The target is an HTH bat-type domain-containing protein from Nitrososphaerota, and the sequence used here may be just one domain of it.

Target sequence: MVTEKDESTLLLTFLHNMGYVDEERAVEVGELSAALDLDTERVEEILRRLESDGYVARTRQRGGMVSFYLTGKGVIRVCSIYT

Starting minibinder, 94 residues: DEFKKLLRANLEYALSLVEKAKSKEEAVKVVERLIEIYKAQLEIVKAEDQEDEKVRIIIKYYEELIPIIKELLEKVKNGSIEEGLEFIREEINN

Predicted structure:
């Protein structure tokens, strides 16, 4: 069973591995939901917490869709999982 | 040892991408993309406070990782998926 901390780690790791690291390389919540096999509502909850901690940031793509990317603090956080 | 753990985790990720590739062309594209991703992440980390020892360790990690993935690209591109897999597995077990 995946816990909330495990789900946050999976999400951060996914953003890192896929290179979603700036406004030009941001990902929509729906794509995250599909990739991680998590409900959209759950993904939004995790993202809100990660944004509050400064690990992700949101941007608005052309067409008005909200997308998220890993901040520099977020990249460091992911790398710190192994240290 | 912590540096080695970070490096191993990302080499295992690269291995998984090459293992999942259905053709040499796909494997080359995936590895090329991975190199671009790691280069972008290195630049992002370099913009952080380099007085922080953890930041410096992560920079050195990317600086070691990128040449290894570039060599993986050469093995796959100039040889085969199997040669790339052999190379990266040896790096992981090193």
């Amino acid at each position: 069973m995946v816990t909330e901390k495990d789900e946050s780690t999976l999400l951060l790791t996914f953003l890192h591995n896929m290179g979603y690291v700036d406004e030009e390389r941001a990902v929509e919540v729906g794509e995250l939901s599909a990739a991680l096999d998590l409900d959209t509502e759950r993904v939004e909850e995790i993202l809100r917490r990660l944004e509050s901690d400064g690990y992700v940031a949101r941007t608005r793509q052309r067409g008005g869709m909200v997308s998220f990317y890993l901040t520099g603090k977020g990249v460091i956080r992911v790398c710190s999982i192994y240290t | 040892d912590e540096f080695k753990k970070l490096l191993r985790a990302n080499l295992e990720y690269a291995l998984s991408l090459v293992e999942k590739a259905k053709s040499k062309e796909e494997a080359v594209k995936v590895v090329e993309r991975l190199i671009e991703i790691y280069k972008a992440q290195l630049e992002i980390v370099k913009a952080e406070d380099q007085e922080d020892e953890k930041v410096r360790i992560i920079i050195k990690y990317y600086e070691e990782l990128i040449p290894i993935i570039k060599e993986l690209l050469e093995k796959v591109k100039n040889g085969s998926i199997e040669e790339g897999l052999e190379f990266i597995r040896e790096e992981i077990n090193n």

The site joins two stretches of the target. One runs from helical Thr13, His16, Asn17 and Met18 into a loop carrying Gly19, Val21 and Arg25. The other is a largely nonpolar helical face, from Gly72 through Val75, Ile76 and Cys79 to Tyr82, followed by the terminal Thr83.

The starting binder lays its first helix against target Asn17, Cys79, Tyr82 and Thr83. Its second helix and the following loop cover target Gly19, Val21, Gly72, Val75 and Ile76, and its third meets Ile76 and Cys79. Binder Gln41 and Tyr62 both hydrogen-bond to target His16. All structures and changes in binding are computational predictions, with no measurement to confirm them.

## Trial 1: Q41K, E48F, E90R

Together, Q41K, E48F and E90R have a strongly negative predicted effect. Binder Gln41 had hydrogen-bonded to target His16 and rested on Val21, while binder Glu48 covered target Gly72 and Ile76. Position 90 had no stable contact. The mutant cannot be placed reliably on the target, so there are no new contacts to interpret, and the starting sequence remains the working design.

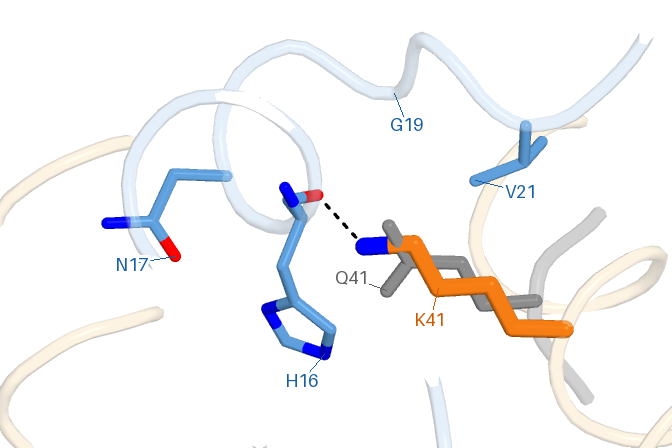
Q41K, with the old side chain in gray, the new one in orange, and target His16, Asn17, Gly19 and Val21 in blue. Only one of the repeated predictions is pictured each time, with dashes for its possible hydrogen bonds; some don't hold up in repeat predictions, and the text doesn't count them.

## Trial 2: K5R, K54M, Y61M

The predicted effect of K5R, K54M and Y61M is strongly positive. On the binder's third helix, Lys54 only grazed target Ser80 and Thr83, whereas Met54 packs against both and against Cys79. A flexible, uncharged side chain plausibly suits this surface, though the mutations are not tested separately. Binder Arg5 stays marginal, and Met61 makes no steady contact. Elsewhere, binder Val55 reaches target Ile76 and binder Tyr13 bonds to the backbone of target Asn17, while binder Gln41 and Tyr62 lose some packing. All three mutations are carried forward.

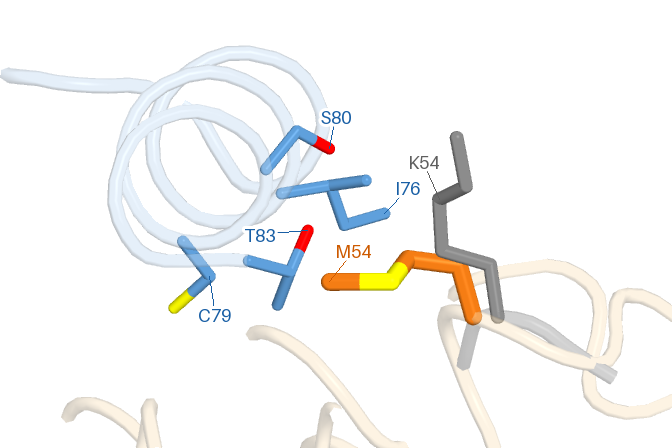
K54M beside target Ile76, Cys79, Ser80 and Thr83.

## Trial 3: R33K, Q41D, I58V

For R33K, Q41D and I58V, the predicted effect is strongly negative, and no dependable complex emerges. Aspartate is shorter than binder Gln41 and lacks its amide donor, which could cost the bond to the target's His16 backbone. Valine trims binder Ile58 where it met target Ile76 and Cys79, while binder Arg33 had only brushed target Met18. The cause is unresolved, and none is kept.

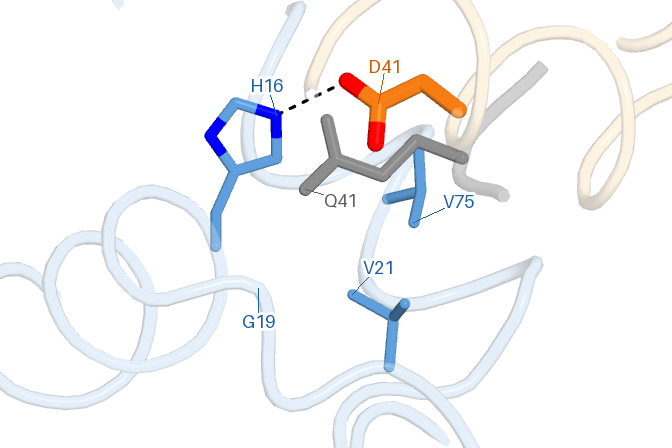
Q41D with target His16, Gly19, Val21 and Val75.

## Trial 4: R5V, Q41S

Pairing R5V with Q41S gives a negative predicted effect. Binder Ser41 loses glutamine's bond to the target's His16 backbone and scarcely reaches Val21. Binder Val5 skims target Tyr82, where arginine also skimmed Thr83. Among other shifts, binder Met54 leaves target Thr83 and binder Tyr13 loses its hydrogen bond. Either mutation could be responsible, and both are dropped.

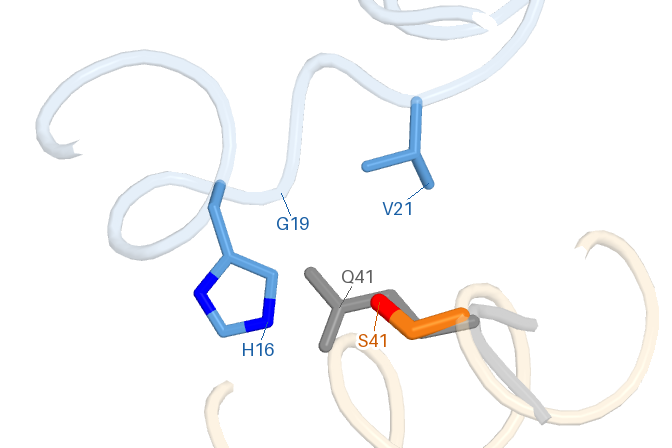
Q41S near target His16, Gly19 and Val21.

## Trial 5: A9P, A40T

With A9P and A40T, the predicted effect is positive. Binder Pro9 sits on target Tyr82 as alanine did, and binder Thr40 adds a faint touch of target Arg25 to that of Val21. Nearby packing is both gained and lost. These contacts do not explain the improvement, particularly as proline usually strains a helix. Both mutations join the working design.

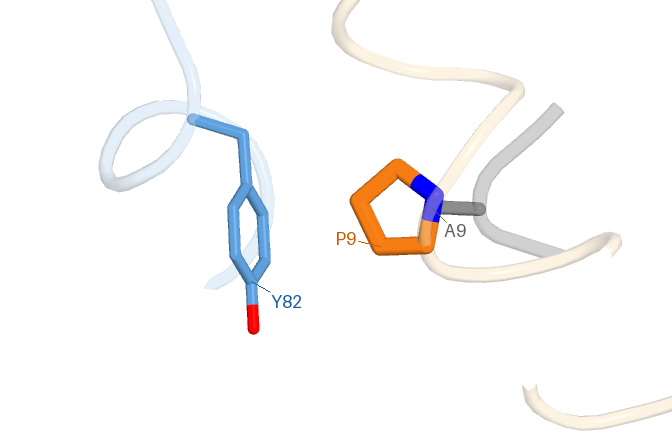
A9P next to target Tyr82.

## Trial 6: V55I

V55I alone has a negative predicted effect. Either side chain on the binder's third helix contacts target Ile76, but with isoleucine, binder Glu48 loses its contact with target Gly72. The extra carbon may crowd this corner of the interface. Valine stays.

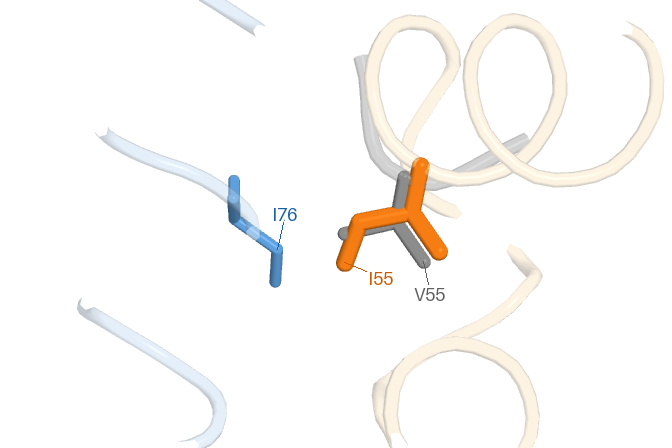
V55I against target Ile76.

## Trial 7: Y13M, E48I, V55S

The combination of Y13M, E48I and V55S is strongly negative in its predicted effect. Previously, binder Tyr13 lay on target Asn17, and binder Glu48 and Val55 shared target Ile76. Serine could remove useful nonpolar cover there, but the mutant's placement is too uncertain to check. The working design is unchanged.

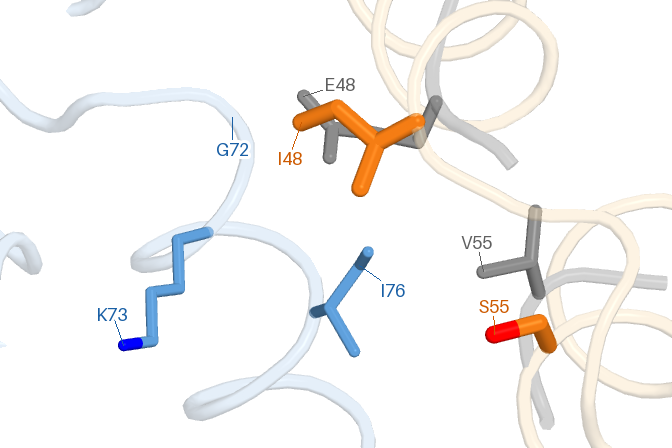
E48I and V55S with target Gly72, Lys73 and Ile76.

## Trial 8: Y13H

The predicted effect of Y13H is neutral. Binder His13 keeps tyrosine's packing against target Asn17 and adds a hydrogen bond to its backbone. That bond may do little more than replace one to water. Tyrosine is retained.

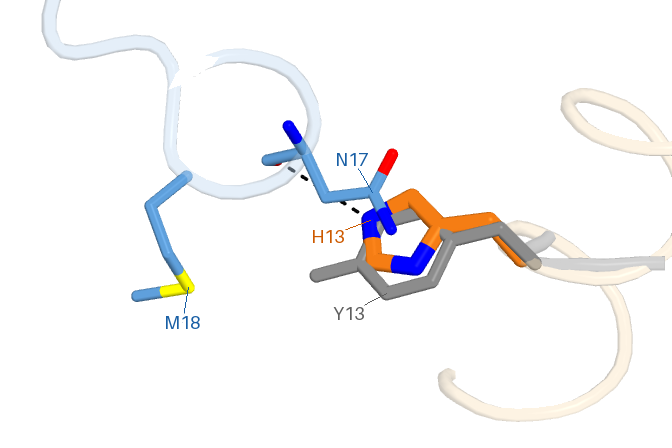
Y13H beside target Asn17 and Met18.

## Trial 9: I58V, Y62Q

I58V and Y62Q, both on the third helix, produce a strongly negative predicted effect. Binder Val58 still contacts target Ile76 and Cys79. Binder Gln62, however, loses both tyrosine's hydrogen bond to target His16 and its packing on Cys79. Losing the long aromatic side chain seems the likelier cause, though I58V may contribute. New contacts from binder Val45 and Met54 to target Ile76 do not compensate, and the pair is discarded.

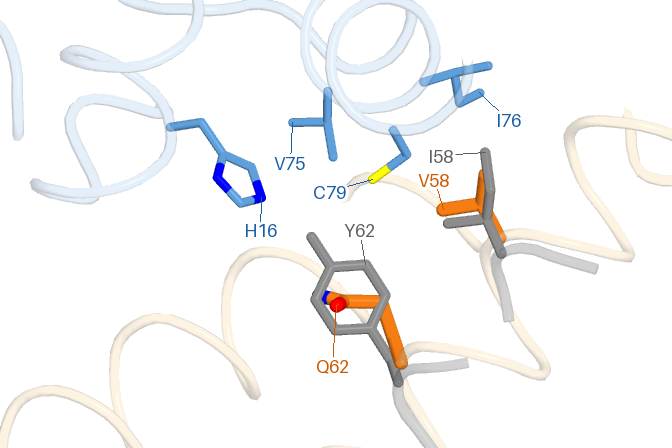
I58V and Y62Q with target His16, Val75, Ile76 and Cys79.

## Trial 10: P9W

For P9W, the predicted effect is positive. Binder Pro9 reached only target Tyr82, whereas tryptophan spans His16, Val78, Cys79 and Tyr82. Its broad ring probably helps by bridging the two stretches of the site, and removing proline may also relax the first helix. Binder Arg5 settles onto target Thr83, while binder Tyr62 gives up target Cys79. Trp9 enters the working design.

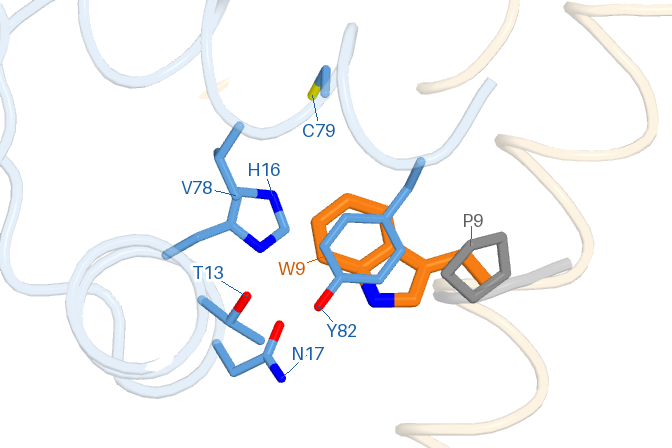
P9W among target Thr13, His16, Asn17, Val78, Cys79 and Tyr82.

## Trial 11: R5K

R5K has a neutral predicted effect. Binder Lys5 lies against target Thr83 just as arginine does, so either long, basic side chain seems to serve. This suggests that K5R was not the main contributor in trial 2. Arginine stays.

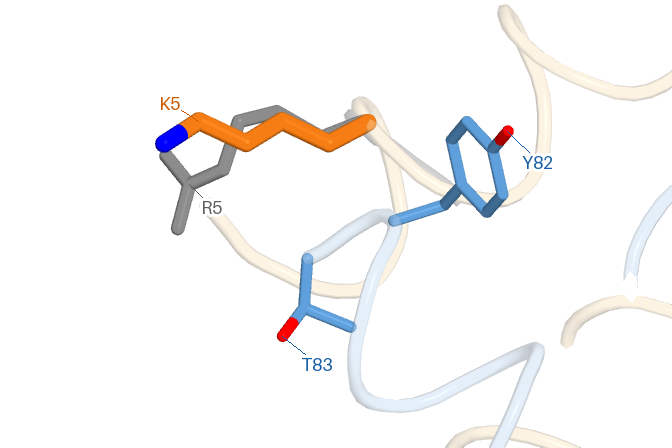
R5K near target Tyr82 and Thr83.

## Trial 12: R5E, L6F

When R5E and L6F are combined, the predicted effect is negative. Binder residue 5 moves from target Thr83 to Tyr82. Binder Phe6 keeps target Cys79 and gains a backbone-to-backbone bond with Tyr82, but loses Thr83. Binder Trp9 also trades target Cys79 for Thr13. The bulkier ring may displace the tryptophan, or glutamate may be unfavorable near the target's terminal carboxylate. Neither mutation is kept.

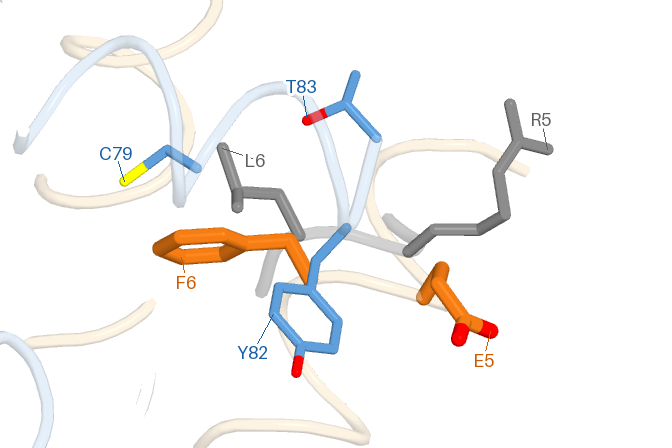
L6F and R5E with target Cys79, Tyr82 and Thr83.

## Trial 13: E2Q, L6I, Q41S

Taken together, E2Q, L6I and Q41S are neutral in predicted effect. Binder Gln2 and Ile6 preserve the contacts with target Thr83, and the latter also keeps Cys79. Binder Ser41 loses the hydrogen bonds to target His16, but binder Ile37, Thr40 and Tyr62 gain packing on target Met18, Val21 and Val75, respectively, perhaps compensating. Glutamine is therefore replaceable in this setting, although the working design stays as it is.

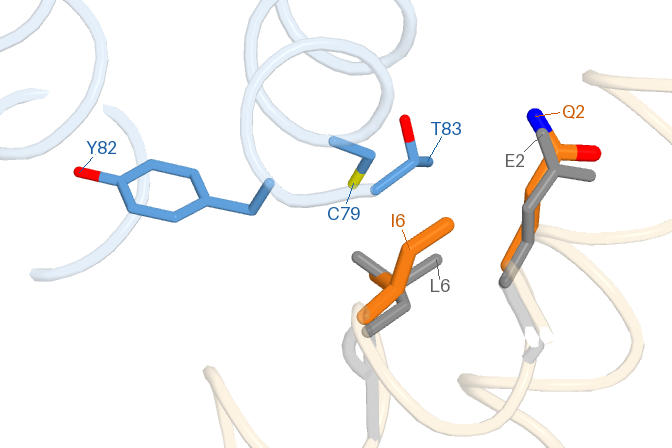
L6I and E2Q beside target Cys79, Tyr82 and Thr83.

## Trial 14: W9P, M54R

The predicted effect of W9P with M54R is strongly negative. Binder Pro9 retreats to target Tyr82 alone, undoing trial 10. Binder Arg54 only grazes target Ser80, where methionine packed against Ser80 and Thr83, and binder Val55 loses target Ile76. A charge at position 54 probably adds to the cost of removing tryptophan. Both mutations are rejected.

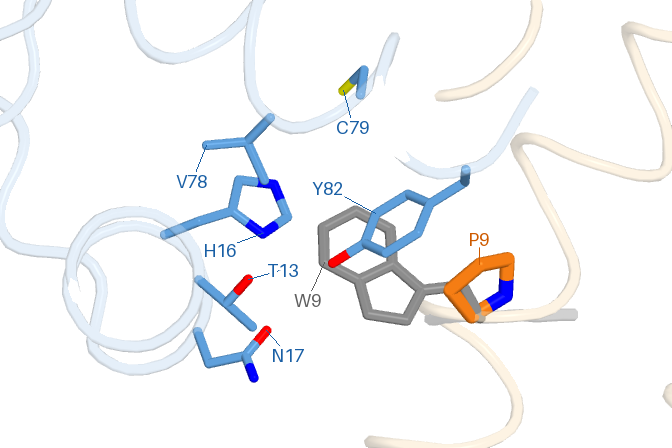
W9P with target His16, Val78, Cys79 and Tyr82.

## Trial 15: R5K, W9A, M54K

R5K, W9A and M54K give a strongly negative predicted effect. Binder Ala9 reaches only target Tyr82, and binder Lys5 makes just glancing contacts. Binder Lys54 hydrogen-bonds to target Thr83 but loses methionine's packing. Since R5K alone was neutral, the lost nonpolar contact at positions 9 and 54 is the likely explanation. None is carried forward.

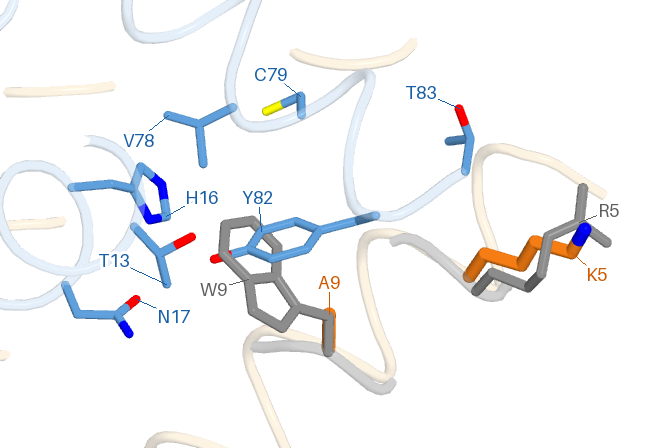
W9A and R5K with target His16, Val78, Cys79, Tyr82 and Thr83.

## Trial 16: E48K

For E48K, the predicted effect is neutral. Lysine in this binder loop covers target Gly72 and Ile76 as glutamate does, suggesting that the side chain's carbon stem matters more than its charge. Glutamate remains.

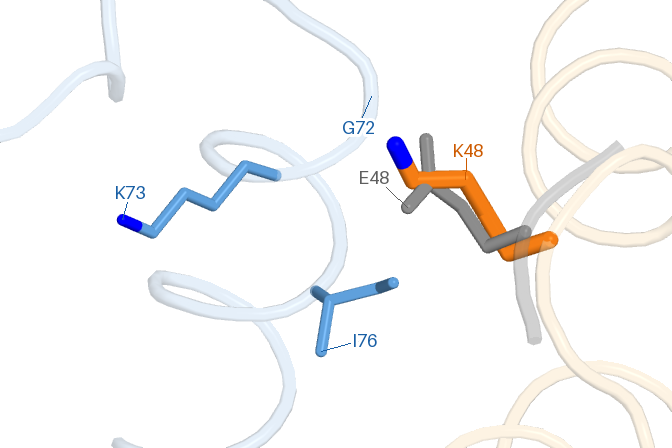
E48K beside target Gly72, Lys73 and Ile76.

## What this target wants from a binder

The best design comes from trial 10 and carries K5R, A9W, A40T, K54M and Y61M relative to the start. Its predicted binding is far better, and its interface is modelled with confidence.

Final sequence: DEFKRLLRWNLEYALSLVEKAKSKEEAVKVVERLIEIYKTQLEIVKAEDQEDEMVRIIIKMYEELIPIIKELLEKVKNGSIEEGLEFIREEINN

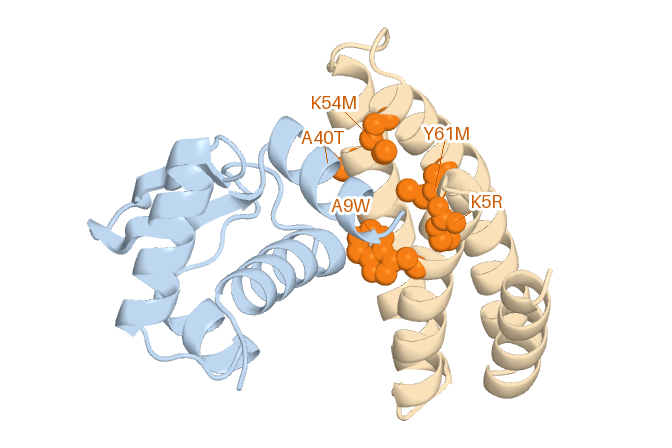
The whole final complex, with the target in pale blue, the binder in pale orange and side chains that differ from the start as orange spheres.

The predictions favor nonpolar cover along the target's last helix. The clearest case is tryptophan at binder position 9, bridging target His16, Val78, Cys79 and Tyr82. Methionine at binder position 54, against target Ser80 and Thr83, also appears favored, though it was never changed alone. Around target Ile76 and Cys79, the best design uses aliphatic Leu6, Val55 and Ile58, with valine preferred to isoleucine at 55.

For target His16, the predictions support keeping binder Tyr62 as a hydrogen-bond partner and, less firmly, Gln41. The binder's edges are more tolerant, accepting arginine or lysine at 5, tyrosine or histidine at 13, and glutamate or lysine at 48.

The predictions argue against small side chains at binder position 9. On the weaker evidence of combined mutations, they also disfavor charges at 41 or 54, glutamine at 62, and bulky hydrophobic residues at 48.